# Substitutions in a minibinder against a ChrR-like cupin protein

An arginine in a surface loop, able both to pair with acids and to pack through its long stem, marks this site on a bacterial ChrR-like cupin domain-containing protein. Around it lie more arginines, several acidic residues and a nonpolar patch of isoleucines and prolines. The binder is a helical protein of 87 residues.

Target sequence: MFQPTGLTPVSFESCEAIAIGPGCTRRDLPSRPGVRVWIVEMAPGSEWPRVDRHGEGGEDVFVLDGEVIEGDERFGVGTYLHFDPDSRHRPRTETGVRLIGFNLL

Starting binder: MKLLDILEKFIKEKQSKKVYNRFIEKKEEIKEDLLENYEDIKKNPENIMFNMYFILEDLRPEPQATYKFLNEKREELIEVVKEAIKQ

Backbone model:
Amino acid sequence: MFQPTGLTPVSFESCEAIAIGPGCTRRDLPSRPGVRVWIVEMAPGSEWPRVDRHGEGGEDVFVLDGEVIEGDERFGVGTYLHFDPDSRHRPRTETGVRLIGFNLL
Amino acid sequence: MKLLDILEKFIKEKQSKKVYNRFIEKKEEIKEDLLENYEDIKKNPENIMFNMYFILEDLRPEPQATYKFLNEKREELIEVVKEAIKQ
């Protein structure tokens, strides 16, 4: 049995939840330099607090639970959403949603 | 725009020279962000907290420190924004 080296496991539940909007929380996960990794949870019926604009690194998002609404489209568990640099959106949810996201810096 | 000028002054006074220089470098992008969200900020000046969180996160990649700073300066920031909007 090979024992891993350089592994640091972290439960996202142990990371501090920051209130970033009505019904919206963010937890930052430890990551290597140049990448921001986070968990966002949005309560049922909530909307992102602003129109959000992604930087040069874009954003990659995966739906872990529930459903996110982007414009008139709905994306449920298992959906991968890729946002180009300078993209803009204001997500909302009716069911509640948990997302994992990645931003290159 | 008056809001942008107020926020520039706020950053100059409250943040490091390095952060202020990055603000100036990205000032046009920040202006576009603020314009896109201006009506929401006018309706509820407290929304500046969320806008400033993301603006500062782009200028300094330490989100826990950014959150703490904004919470410590909450009342001051909201008050100067209210004044800027009314003029």
């Amino acid at each position: 049995m090979f024992q891993p080296t350089g592994l640091t496991p972290v439960s996202f539940e142990s990371c501090e939840a920051i209130a970033i909007g009505p019904g919206c929380t963010r937890r930052d996960l430890p990551s290597r330099p140049g990448v921001r990794v986070w968990i966002v949870e949005m309560a049922p019926g909530s909307e992102w607090p602003r129109v959000d604009r992604h930087g040069e690194g874009g954003e990659d998002v995966f739906v872990l639970d529930g459903e996110v609404i982007e414009g008139d489209e709905r994306f449920g568990v298992g959906t991968y959403l890729h946002f180009d640099p300078d993209s803009r959106h204001r997500p909302r949810t009716e069911t509640g949603v948990r997302l994992i996201g990645f931003n290159l810096l | 725009m008056k809001l942008l000028d107020i926020l520039e002054k706020f950053i100059k006074e409250k943040q490091s020279k390095k952060v202020y220089n990055r603000f100036i470098e990205k000032k046009e992008e920040i202006k576009e962000d603020l314009l896109e969200n201006y009506e929401d900020i006018k309706k509820n000046p407290e929304n500046i907290m969320f806008n400033m969180y993301f603006i500062l996160e782009d200028l300094r990649p330490e989100p826990q420190a950014t959150y703490k700073f904004l919470n410590e300066k909450r009342e001051e920031l909201i008050e100067v924004v209210k004044e800027a909007i009314k003029q």

All structures and changes in binding described here are predictions, and none is a measurement. Each design is made from the running best, initially the starting binder, and compared with it. Residues belong to the binder unless assigned to the target.

1. With p.Asn37Leu + p.Glu57Gln, predicted affinity falls sharply. Asn37 in helix 2 hydrogen-bonds to the backbone of target Val51, and Glu57 in helix 3 forms salt bridges with target Arg26 and Arg36. Leucine lacks the polar group and glutamine the charge, but without a reliable bound model neither can be singled out.

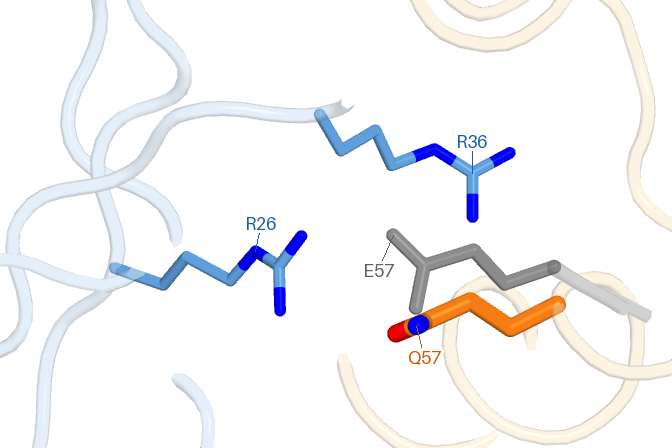
The p.Glu57Gln site, with the old side chain in gray, the new in orange, and target Arg26 and Arg36 in blue. Each close-up shows one of several predicted models, with close polar atoms joined by dashes; the text counts only contacts that most of the models share.

2. The pair p.Asn37Leu + p.Phe54Asn is predicted to be severely damaging. Besides the Asn37 amide, it removes a helix 3 ring that rests against target Trp48 and Arg50. Either loss could matter, and the binder's placement becomes uncertain.

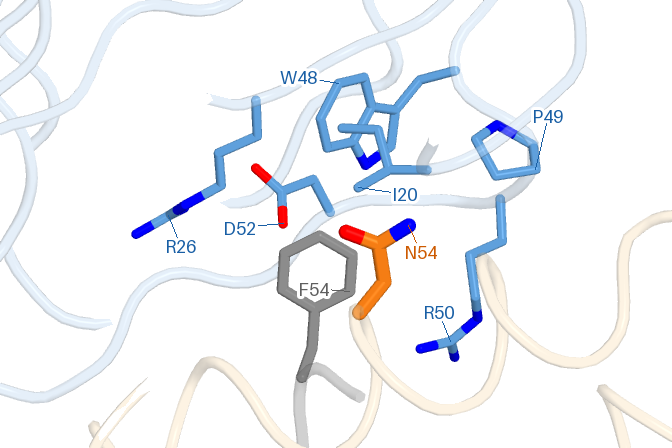
Substitution p.Phe54Asn near target Trp48, Arg50 and Asp52.

3. Predicted binding is essentially unchanged by p.Phe50Tyr + p.Glu57Lys. In helix 3, tyrosine covers target Ile20, Gly21, Pro22 and Pro49 as phenylalanine does. Lysine gives up the Glu57 salt bridges, while Gln64 gains a hydrogen bond to target Asp28. Those bridges appear dispensable here, but neither substitution is kept.

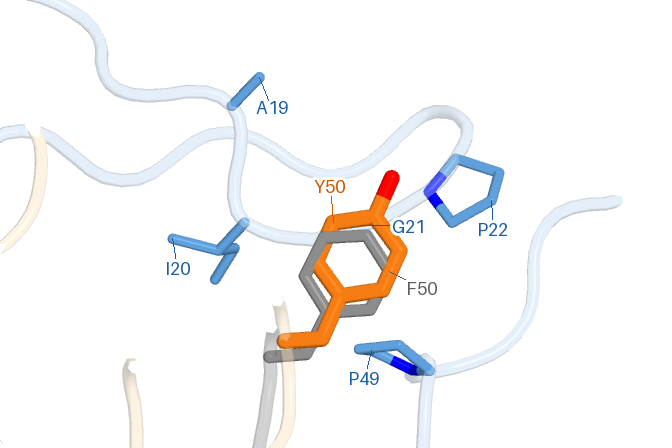
Substitution p.Phe50Tyr beside target Ile20, Gly21, Pro22 and Pro49.

4. The combination p.Glu29Arg + p.Glu57Pro is predicted to be tolerated, without advancing the running best. Arg29 in helix 2 pairs with target Asp86 and bonds to the backbone of target His54, but approaches the like charge of target Arg53. Pro57 loses the glutamate's salt bridges and retains a backbone hydrogen bond to target Arg36. Gains and losses may cancel.

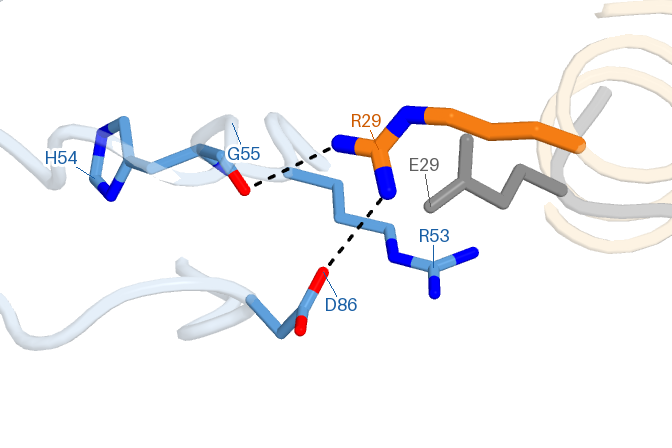
Substitution p.Glu29Arg with target Arg53, His54 and Asp86.

5. With p.Phe50Ala, predicted affinity rises. Of the ring's packing partners, alanine keeps only target Pro49, and Asp33 and Asn51 lose polar contacts with target Arg50. These losses do not explain the gain, although a small side chain may let helix 3 sit more comfortably. This design becomes the running best.

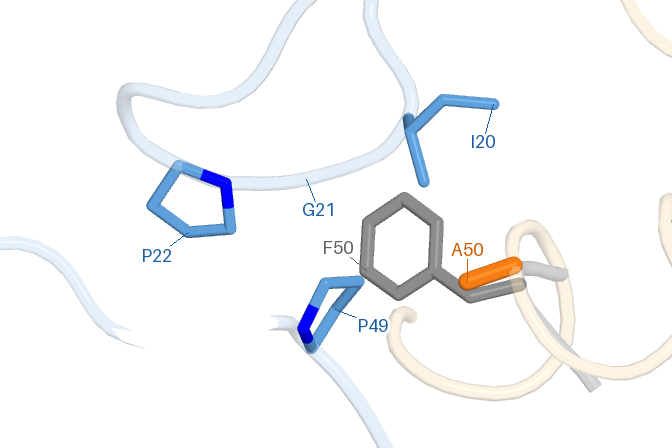
Substitution p.Phe50Ala beside target Ile20, Pro22 and Pro49.

6. The design p.Glu32Asp + p.Phe54Asp is far less likely to bind, by the model. It shortens the helix 2 acid that reaches target Arg53 and replaces the ring against target Trp48 with a small charged group. No dependable arrangement of the complex emerges to separate these effects.

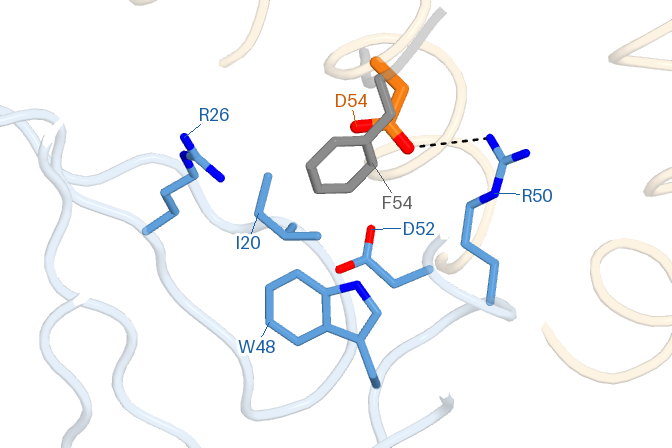
Substitution p.Phe54Asp near target Trp48, Arg50 and Asp52.

7. Predicted binding is greatly reduced by p.Ala50Arg + p.Glu57Tyr. A long cation replaces the methyl group against target Pro49, and the acid facing target Arg26 and Arg36 disappears. Added positive charge may suit this arginine-rich surface poorly, though the new contacts cannot be assigned.

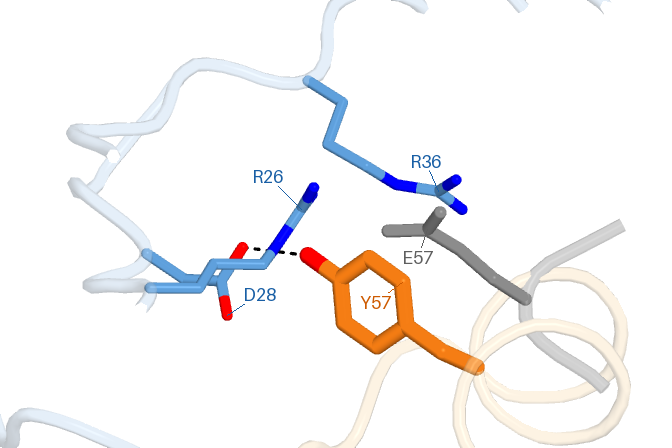
Substitution p.Glu57Tyr with target Arg26, Asp28 and Arg36.

8. For p.Asn37Ala + p.Phe54Asp, predicted affinity is much lower. Both original side chains lean on target Arg50, and the model cannot settle on a position for the altered binder. Aspartate might also be repelled by target Asp52, but neither design containing it tests it alone.

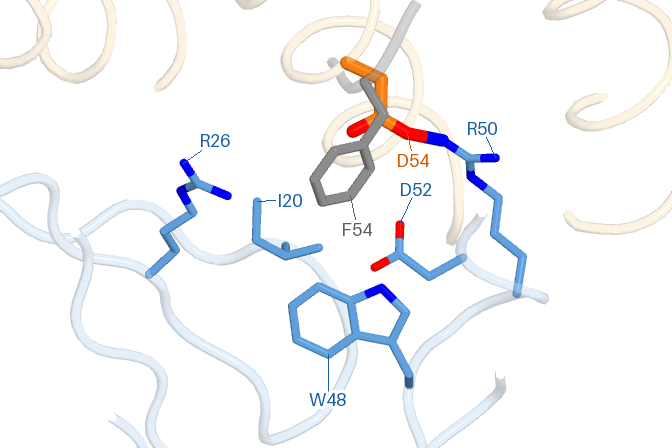
Substitution p.Phe54Asp among target Arg26, Trp48, Arg50 and Asp52.

9. The pair p.Phe54Lys + p.Tyr67Thr is predicted to be strongly advantageous. Lys54 trades aromatic packing for a hydrogen bond to the backbone of target Arg53, while Thr67 in helix 4 preserves packing against target Glu16 and Ile18. The binder shifts: Asp33 regains its salt bridge to target Arg50, and Glu36 replaces Glu32 as a partner of target Arg53. Credit cannot be divided, and both substitutions are carried forward.

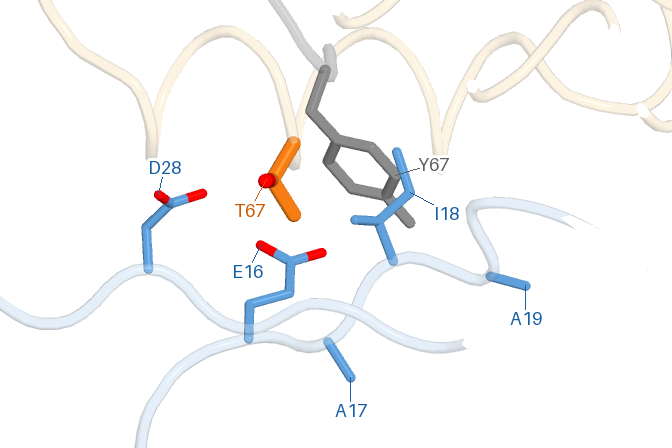
Substitution p.Tyr67Thr beside target Glu16 and Ile18.

10. Predicted affinity falls steeply with p.Asp40Gln + p.Glu57Ile. In helix 2, Asp40 forms a salt bridge with target Arg90, which glutamine only grazes. Ile57 still lies against target Arg36 but cannot pair with its charge. Since earlier designs tolerate losing Glu57, the cost may come from position 40 or from removing both acids.

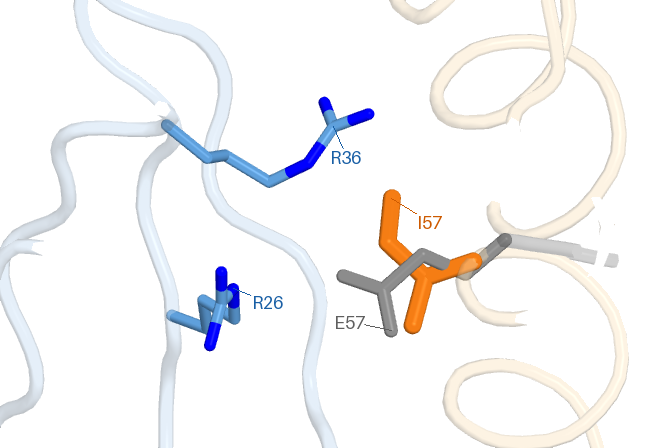
Substitution p.Glu57Ile with target Arg26 and Arg36.

11. The single substitution p.Gln64His leaves predicted binding about the same and is not retained. Gln64 in helix 4 hydrogen-bonds to the backbone of target Asp28, whereas histidine finds no lasting partner. That bond seems to contribute little.

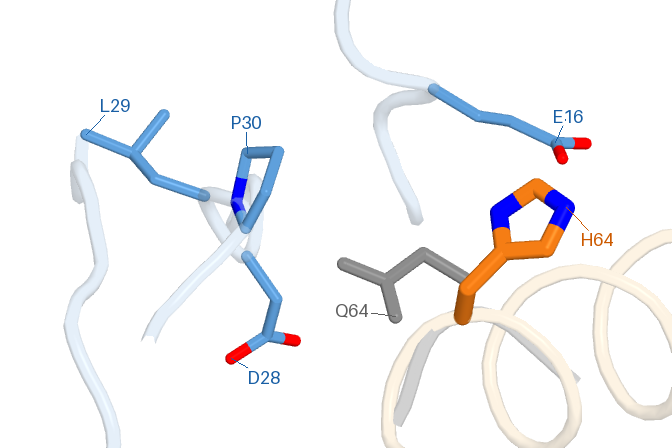
Substitution p.Gln64His near target Asp28, Leu29 and Pro30.

12. By the model, p.Asp33Gln + p.Tyr53Trp makes binding far less likely. Asp33 in helix 2 bridges target Arg50 and Arg53. Tyr53 in helix 3 packs against target Ile18 and Ile20 and hydrogen-bonds to target Arg26 and Asp28. Lost charge, a missing hydroxyl or a bulkier ring could each explain why no convincing complex is modelled.

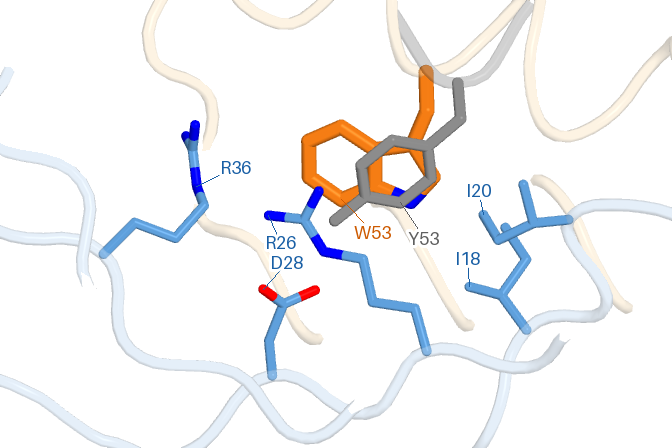
Substitution p.Tyr53Trp among target Ile18, Ile20, Arg26 and Asp28.

13. With p.Arg60Glu + p.Pro61Val, predicted binding is greatly improved. Both original loop residues only brush target Arg36. Glu60 makes no persistent contact, but the Val61 backbone now hydrogen-bonds to that arginine, as does Tyr53. Removing proline may free the loop, and reversing the charge may ease repulsion. Both substitutions enter the running best.

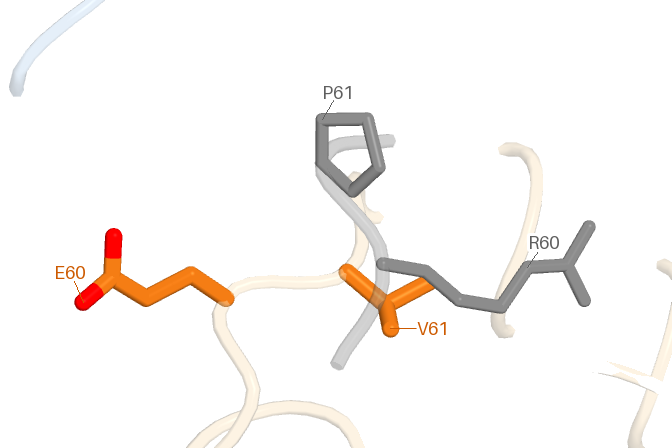
Substitutions p.Arg60Glu + p.Pro61Val, with no target residue near enough to draw.

14. Predicted affinity is far lower for p.Tyr53Glu + p.Asn71Glu. Glu53 forms a salt bridge with target Arg26 but loses the tyrosine's contacts with target Ile18, Asp28 and Arg36. In helix 4, Glu71 abandons hydrogen bonds to target Glu16 and the target Ala17 backbone, and the binder shifts. Nearby target acids may repel either glutamate.

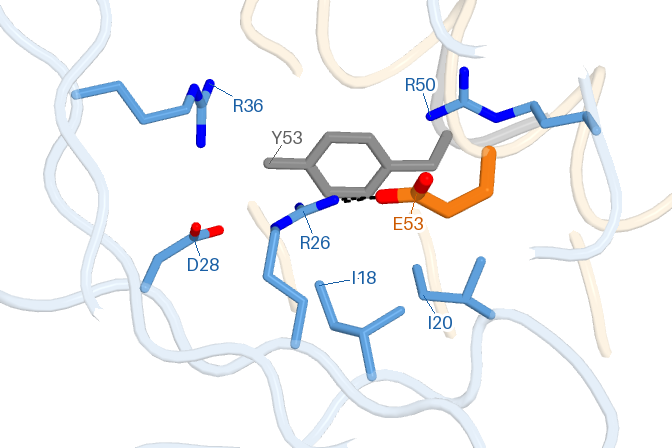
Substitution p.Tyr53Glu among target Ile18, Ile20, Arg26, Asp28 and Arg36.

15. Together, p.Leu35Lys + p.Leu77Phe are predicted to be tolerated, and the running best stands. These positions, in helices 2 and 4, do not consistently touch the target before or after substitution, which fits the neutral result.

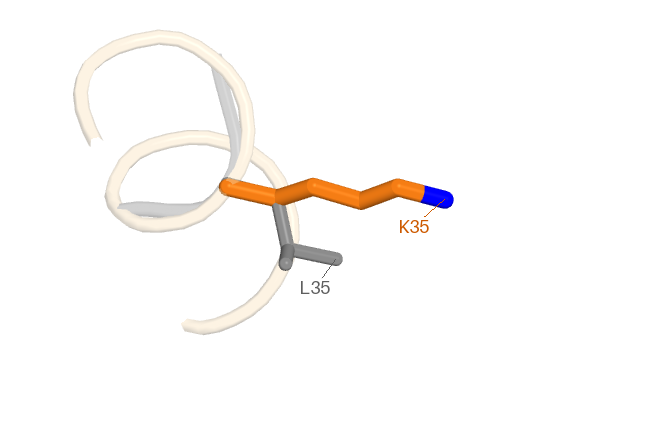
Substitution p.Leu35Lys, with no target residue within drawing distance.

16. The design p.Asn44Thr + p.Lys54Gly has sharply reduced predicted binding. Loop residue 44 loses its packing against target Pro22. In the running best, Lys54 lies along target Arg50 and Arg53 and pairs with target Asp52, whereas glycine scarcely reaches the target. Glycine may also destabilize helix 3.

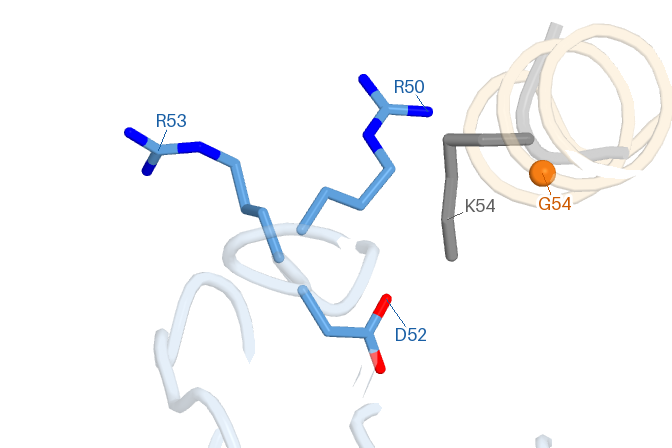
Substitution p.Lys54Gly with target Arg50, Asp52 and Arg53.

17. With p.Lys54Gln, predicted affinity holds roughly level, so lysine stays. Glutamine preserves the packing against target Arg50 and Arg53 and the hydrogen bond to the latter's backbone, but loses the salt bridge to target Asp52. Reach and hydrogen bonding appear to matter more than positive charge.

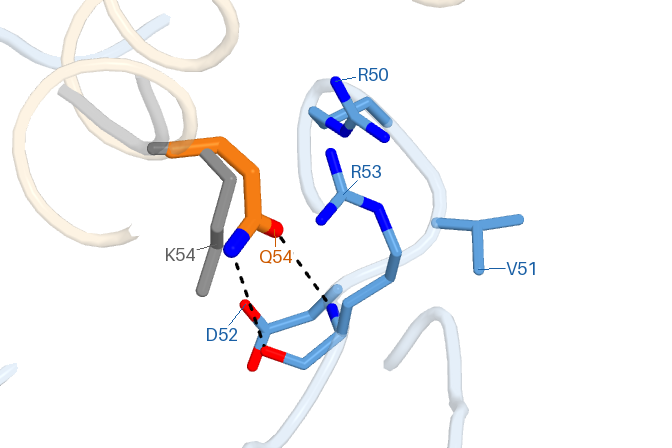
Substitution p.Lys54Gln with target Arg50, Asp52 and Arg53.

18. The pair p.Asn51Ser + p.Pro63Ile is predicted to be highly damaging. Yet Ser51 in helix 3 keeps the hydrogen bond to target Arg50, and Ile63 in helix 4 keeps the packing against target Asp28 and Arg36. The local contacts do not explain the result, although packing elsewhere against target Ile20, Gly21 and Pro22 is partly lost.

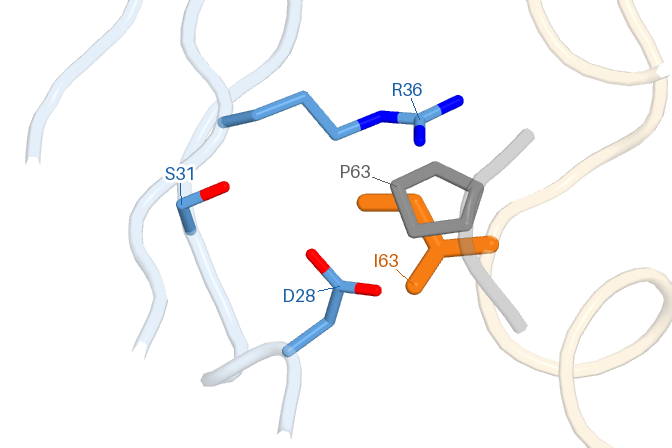
Substitution p.Pro63Ile near target Asp28, Ser31 and Arg36.

19. Predicted binding is effectively unchanged by p.Glu46Asp, which is not carried forward. The shorter helix 3 acid still meets target Pro22 but no longer reaches target Gly21, suggesting that the latter contact is minor.

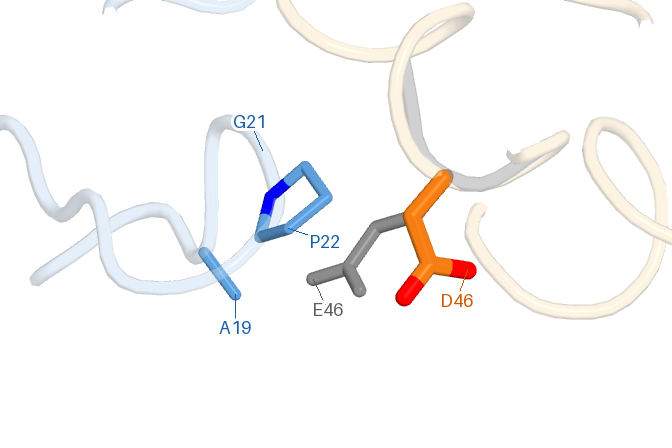
Substitution p.Glu46Asp beside target Gly21 and Pro22.

The best design overall is design 13, which carries p.Phe50Ala + p.Phe54Lys + p.Arg60Glu + p.Pro61Val + p.Tyr67Thr. Its predicted affinity is much higher than that of the starting binder, and its interface is modelled with confidence.

Final binder: MKLLDILEKFIKEKQSKKVYNRFIEKKEEIKEDLLENYEDIKKNPENIMANMYKILEDLEVEPQATTKFLNEKREELIEVVKEAIKQ

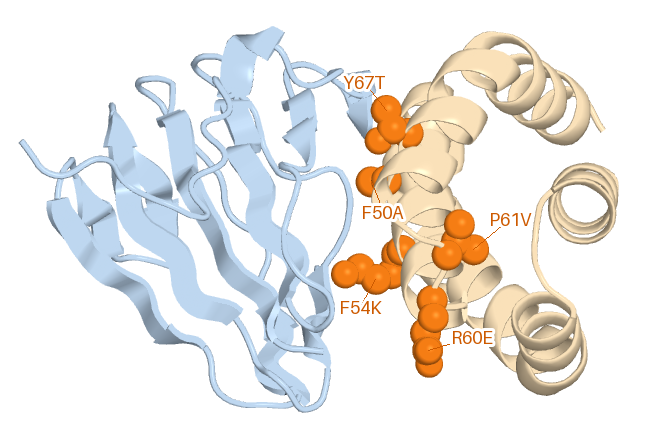
The whole final complex, with the target in pale blue, the binder in pale orange, and side chains that differ from the start as orange spheres.

Against this target, the predictions favor an interface centered on helix 3. Position 50 does best with a small residue: alanine packs against target Ile20 and Pro49, and its backbone hydrogen-bonds to that of target Ile20. Tyr53 offers a ring to the target's isoleucines and a hydroxyl to target Arg26, Asp28 and Arg36. Position 54 suits a long hydrogen-bond donor, either lysine or glutamine.

Around this center, the favored design places Asp33, Asp40 and Asp58 opposite target arginines, and Thr67 and Leu70 against target Ile18. Glu60 and Val61 are favored as a pair in the loop near target Arg36. The predictions argue against aspartate, asparagine or glycine at 54, arginine at 50, tryptophan or glutamate at 53, and neutralizing Asp33 or Asp40. They also suggest keeping Asn37, Asn44, Asn51, Pro63 and Asn71. Each of these cautions rests on paired substitutions, so its individual weight remains uncertain.